Researcher: Which surface does this nanobody cover on its target, the type IV secretion protein VirB11 from Hyphomicrobiales?

The target sequence: MSQLHSQARLIRKLQEALGHTICAALDDPAVVEIICNPDGRLFIERLGHGVAPAGTMSALSAEIIIGSVAHALRSEADRDQPIISGELPIGGHRFEGLLPPVVVAPAFTVRRRASLLIAAEK

The starting nanobody: QVQLVESGGGSVQPGESLRLSCQASGRISDIDFMAWYRQAPGKQRELVARISVFGIRTYGDSAWGRFTISRDNTRNTVYLQMTSLNVEDTAVYYCNGIRILDFGTDDVEQYWGRGTQVTVSS

Predicted complex (target, then binder):
Amino acid sequence: MSQLHSQARLIRKLQEALGHTICAALDDPAVVEIICNPDGRLFIERLGHGVAPAGTMSALSAEIIIGSVAHALRSEADRDQPIISGELPIGGHRFEGLLPPVVVAPAFTVRRRASLLIAAEK
Amino acid sequence: QVQLVESGGGSVQPGESLRLSCQASGRISDIDFMAWYRQAPGKQRELVARISVFGIRTYGDSAWGRFTISRDNTRNTVYLQMTSLNVEDTAVYYCNGIRILDFGTDDVEQYWGRGTQVTVSS
Repeated sequence: MSQLHSQARLIRKLQEALGHTICAALDDPAVVEIICNPDGRLFIERLGHGVAPAGTMSALSAEIIIGSVAHALRSEADRDQPIISGELPIGGHRFEGLLPPVVVAPAFTVRRRASLLIAAEK
Repeated sequence: QVQLVESGGGSVQPGESLRLSCQASGRISDIDFMAWYRQAPGKQRELVARISVFGIRTYGDSAWGRFTISRDNTRNTVYLQMTSLNVEDTAVYYCNGIRILDFGTDDVEQYWGRGTQVTVSS
């Protein structure tokens, strides 16, 4: 299977697992960070508005997200290397993923890459 | 609708090794998680090892360091390599697969094999 077809399938799986709320947030220039806690609660931090709840995510979905990022980075993620750090393959955003046993369930953060539009606002 | 068939079980002495195989009737690249569970008499079924479609491996505490899960997408087969077996490893070993149908609602399709017996005795 070609590397191009495999990458496209990975990105589609990642987008499905992230869901509409997170994907829309990554396109929102006011968004600073997206957080998924081990209990499955989602939070979005917006510039000037702090951190607000943004719904929930299952542990299975969070693991798929972390796994797809680890795969794109060609990194091993398991009990021996339960911390994944790098860039989300969508948009180049900073990604930090955590897996058991360092957390009780999968957790991650995405720090949105800043855009010039935010810098232009007072 | 996916059928899973385990093989490779049998009787061995303590300290010996055994390799279990799980053949799937469909593409395991379309299944989000493949796993081995076991159930000893009088005990609850417990996770032994799990591997995601992206290759992330998770091991139960009893398997850590002794067992290795692996997958072969070309043969649609998942393996469990067991080493340093002891009498507490005696159980029926089940292959499991999970396909996530909806990431937002935890709606999954789950597949189980019939199991293969592993007996460790001197």

Modeller: It covers a mostly helical patch, including target residues L10, K13, L60, E63 and I64, and reaches loop residues such as A77 and L99. Numbering is sequential along each chain, with no antibody scheme. All structures and effects on binding here are computed estimates, untested by experiment.

Researcher: What does F33W do in the binder's CDR1?

Modeller: F33 rests against target L60, E63 and I64. The mutant ranks lower than the starting design. Tryptophan touches the same residues, so its larger ring probably fits them less well.

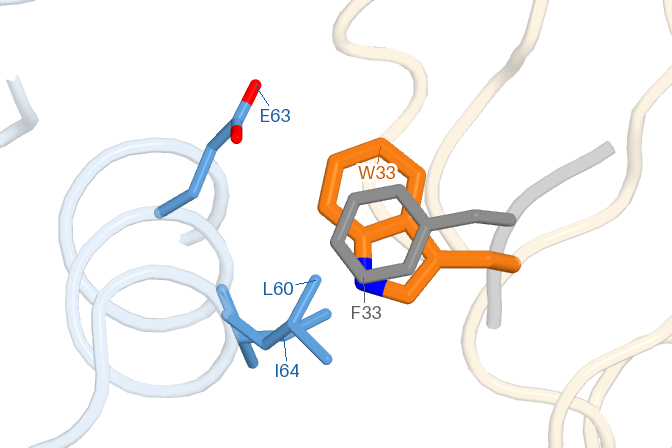
F33W beside target L60, E63 and I64, with the old side chain gray, the new one orange and target residues blue. These views use one predicted model apiece and draw its polar contacts as dashes; some don't hold up in repeat predictions, and the text doesn't count them.

Researcher: And F103L, in CDR3?

Modeller: F103 lies against target K13, E16, A17, S61 and I64, and its backbone hydrogen-bonds to S61. The mutation is expected to reduce affinity sharply. Leucine keeps only E16 and A17, and binder D106 stops packing against target S58. The ring seems needed to span the two helices.

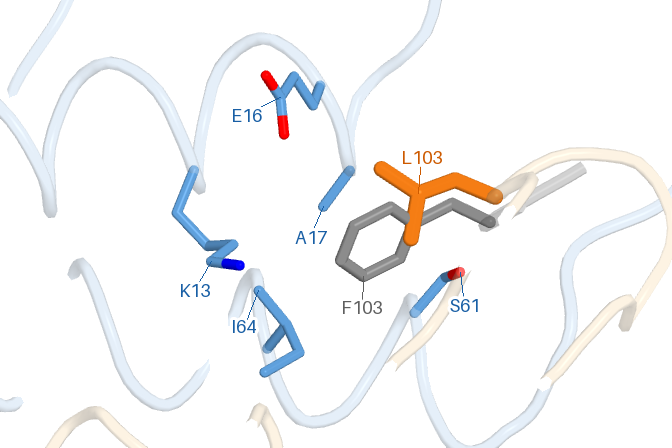
F103L with target K13, E16, A17, S61 and I64.

Researcher: What about F33A?

Modeller: This removes the ring covering target L60, E63 and I64, and the mutant ranks far lower. Alanine only grazes L60. Binder T58 gains a hydrogen bond to target E63 and binder W64 meets target P101, but these apparently cannot replace the buried ring.

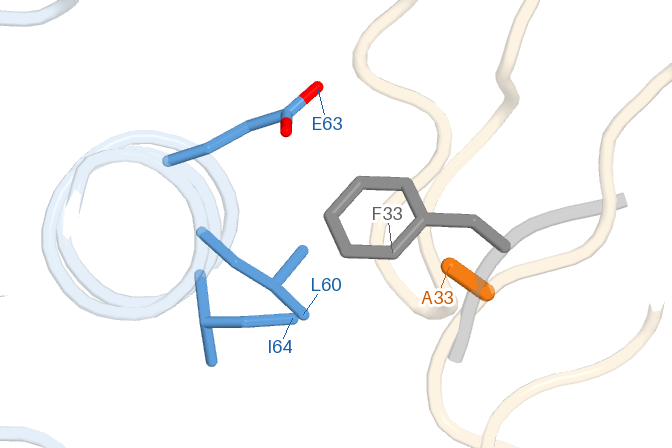
F33A with target L60, E63 and I64.

Researcher: How does F33M compare?

Modeller: It puts a flexible chain in place of the ring on target L60, E63 and I64. A large drop in affinity is expected. Methionine reaches the same residues, which suggests that a flat, rigid shape matters as well as hydrophobicity.

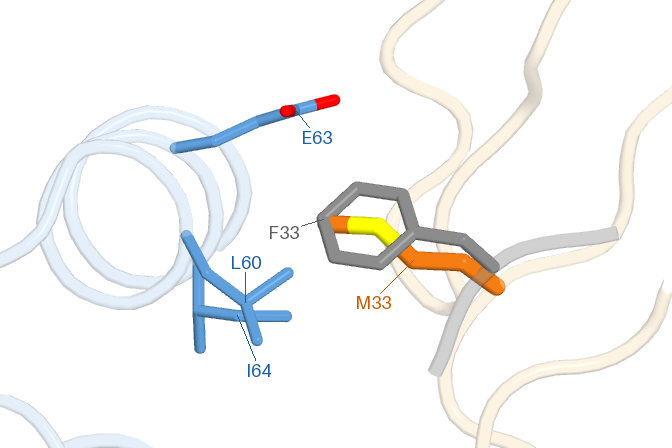
F33M with target L60, E63 and I64.

Researcher: What happens with V53M+D107Y?

Modeller: V53, in CDR2, just brushes target I64, and D107, in CDR3, has no stable contact. The pair ranks higher and becomes the working design. M53 packs against target K13 and I64, while Y107 makes no lasting contact and binder R50 loses its salt bridge to target E63. Methionine's reach is a plausible reason, but the two mutations' shares cannot be separated.

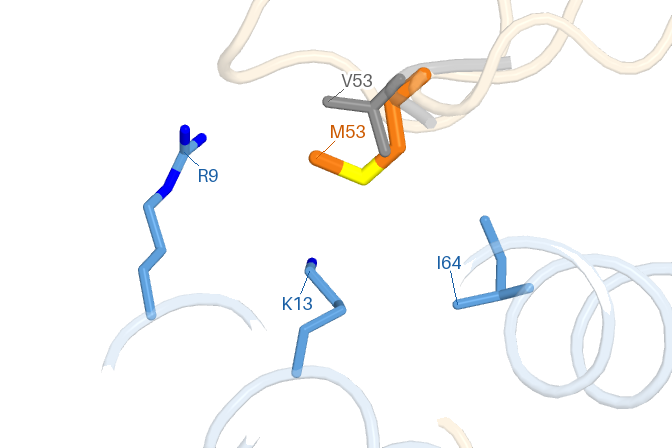
V53M with target R9, K13 and I64.

Researcher: On that background, what does S52I do?

Modeller: S52, in CDR2, lightly touches target E63. The mutant ranks far below the working design. No reliable pose emerges, so it is only a guess that the branched side chain lacks room.

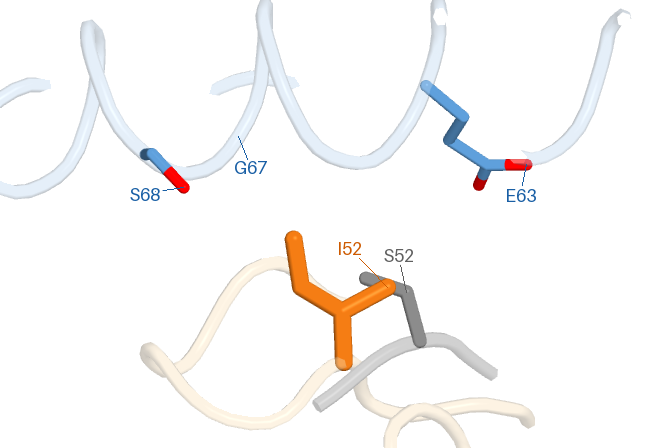
S52I with target E63, G67 and S68.

Researcher: And F33Y+I56F?

Modeller: F33 sits on target L60, E63 and I64, and CDR2's I56 on target E63, I66, G67, A77 and L99. The rank is essentially unchanged, and the working design stays. Y33 keeps L60 and I64 and hydrogen-bonds to E63, while F56 keeps its neighbours except I66.

Elsewhere, binder R50 regains its salt bridge and binder F54 gains packing on target R9 and a backbone hydrogen bond to target H71. However, F54 leaves target I64 and G67, and binder M53 leaves I64. These shifts may cancel out.

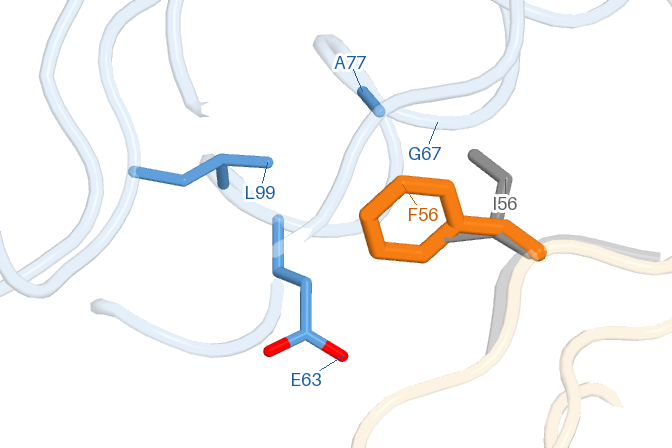
I56F with target E63, G67, A77 and L99, the old binder overlaid on the new pose.

Researcher: What about M53Q?

Modeller: M53 packs against target K13 and I64. Glutamine is expected to reduce affinity greatly. Although similar in length, it hardly touches either residue. Its polar amide probably suits neither isoleucine nor the hydrocarbon stem of lysine.

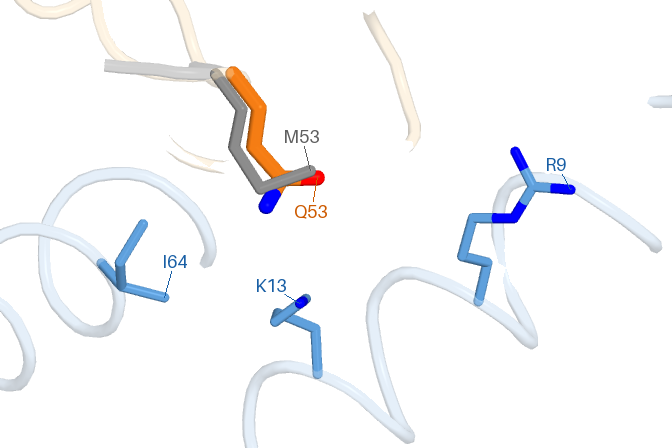
M53Q with target R9, K13 and I64.

Researcher: How does V108E fare in CDR3?

Modeller: V108 has no consistent contact with the target. The mutation is expected to enhance affinity and joins the working design. Glutamate only skims target L60, so the contacts do not explain the gain.

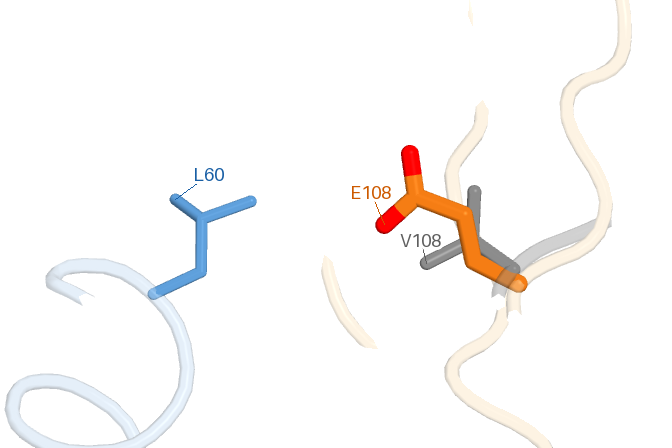
V108E with target L60.

Researcher: What does F103L do in this working design?

Modeller: Here F103 again covers target K13, E16, A17, S61 and I64. The mutant ranks far lower. Leucine retains just E16 and A17, as before, strengthening the inference that this site needs the ring's breadth.

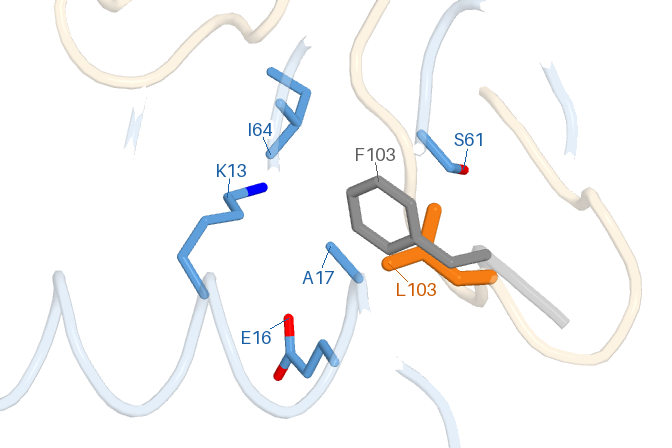
F103L in the working design, with target K13, E16, A17, S61 and I64.

Researcher: And R27K, in CDR1?

Modeller: R27 lies near target R9, another positive charge. The mutant ranks about level and is not carried forward. Lysine has no steady contact and keeps the charge, so it probably alters little.

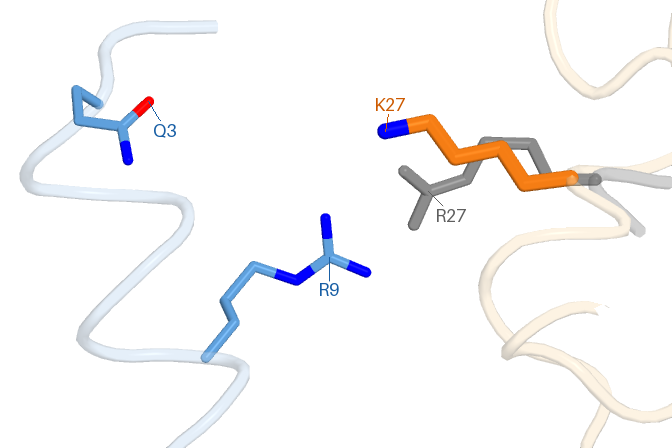
R27K with target Q3 and R9.

Researcher: What comes of D32W+E108L?

Modeller: D32, in CDR1, forms a salt bridge with target K13 and packs against target I64, while E108 grazes target L60. Together the mutations are expected to reduce affinity severely. The pose is too uncertain to read contacts from. Swapping the salt bridge for a bulky ring could be responsible, but E108L may contribute too.

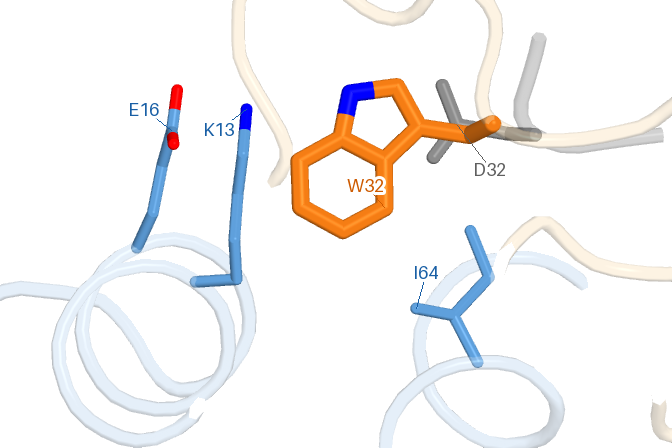
D32W with target K13, E16 and I64.

Researcher: What about G104D?

Modeller: G104, in CDR3, makes no persistent contact. This mutant ranks higher and becomes the working design. Aspartate packs against target G19 and H20 and hydrogen-bonds to the H20 backbone, while binder R50 settles onto target L60. The new side chain likely anchors the loop at the edge of the patch.

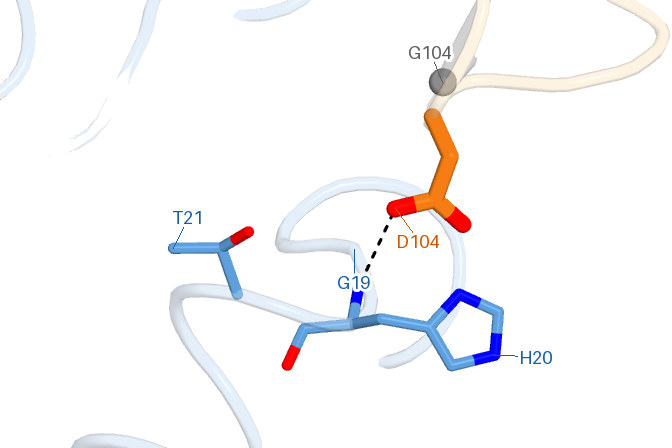
G104D with target G19, H20 and T21.

Researcher: And D104V from there?

Modeller: It replaces the aspartate that meets target G19 and H20, and is expected to reduce affinity. Valine holds no steady contact, though binder D30 gains a salt bridge to target R9. Since glycine also ranks below aspartate, the polar bond seems more valuable than simply having a side chain.

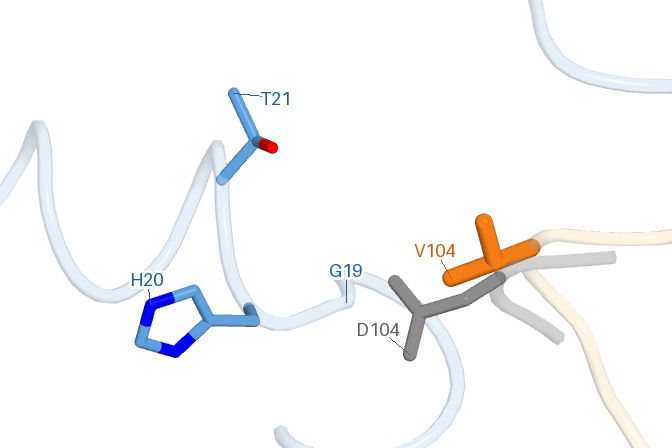
D104V with target G19, H20 and T21.

Researcher: What does I100W do in CDR3?

Modeller: I100 makes only glancing contact with target L60 and S61. The mutant falls far lower in rank. Tryptophan does pack against L60, but binder D32 loses target I64, binder R50 loses L60, and binder D106 loses its hydrogen bond to S61. The bulk probably displaces its neighbours.

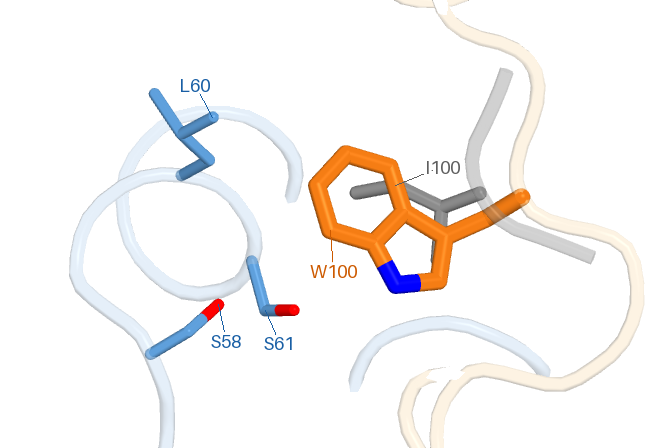
I100W with target S58, L60 and S61.

Researcher: How about F33V?

Modeller: F33 still covers target L60, E63 and I64. Valine is expected to reduce affinity by a wide margin. It keeps L60 and I64 but misses E63, and binder D32 and M53 lose I64 while binder R50 leaves L60. New contacts from binder S29, R50 and F54, to target R9, E63 and K13 respectively, do not compensate. The ring may support the packing around it.

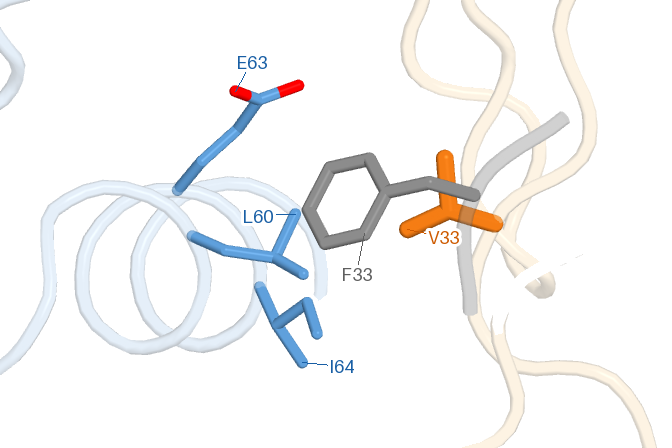
F33V with target L60, E63 and I64.

Researcher: And D32S?

Modeller: D32 pairs with target K13 and rests on target I64. The mutant ranks much lower. Serine loses the salt bridge and scarcely reaches I64. Binder M53 and F103 also lose K13, although binder I100 gains packing on target L60. Aspartate may hold the lysine where those residues can pack against it.

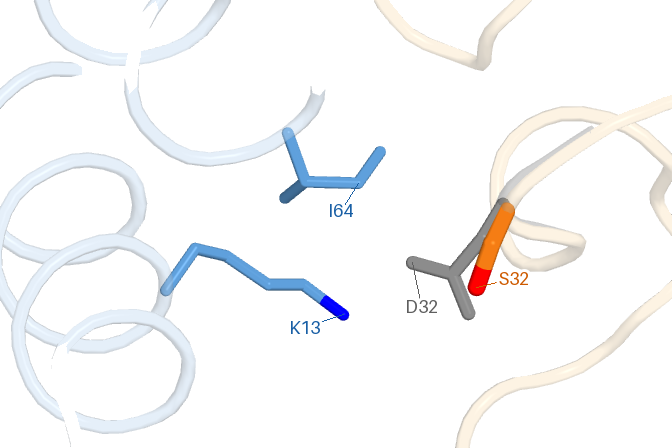
D32S with target K13 and I64.

Researcher: Which design ranks highest overall?

Modeller: The one carrying V53M+G104D+D107Y+V108E. It ranks far higher than the start, and its interface is predicted with confidence.

Its sequence: QVQLVESGGGSVQPGESLRLSCQASGRISDIDFMAWYRQAPGKQRELVARISMFGIRTYGDSAWGRFTISRDNTRNTVYLQMTSLNVEDTAVYYCNGIRILDFDTDYEEQYWGRGTQVTVSS

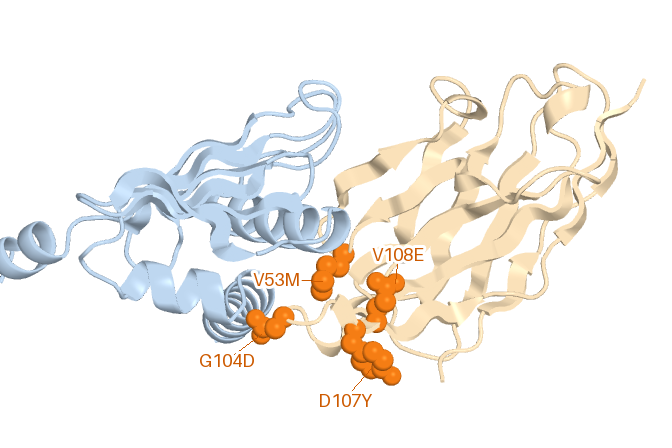
The final complex, with the target pale blue, the binder pale orange and side chains that differ from the start as orange spheres.

Researcher: So what does this target want from a binder?

Modeller: The predictions favor hydrophobic cover around target I64, with polar anchors beside it. In the binder, that means phenylalanine at 33 over target L60, E63 and I64, phenylalanine at 103 bridging the helices, and methionine at 53 against target K13 and I64. Tyrosine at 33 appears tolerated, though it is seen only alongside I56F. Binder F54 and I56 extend the cover toward target H71 and L99, but neither is varied alone.

The favored anchors are aspartates at binder 32, for target K13, and at 104, for the target H20 backbone. Glutamate at binder 108 is also preferred over valine, for unclear reasons.

The predictions argue against nonaromatic residues or tryptophan at binder 33, leucine at 103, glutamine at 53, added bulk at 52 or 100, and removing either aspartate anchor.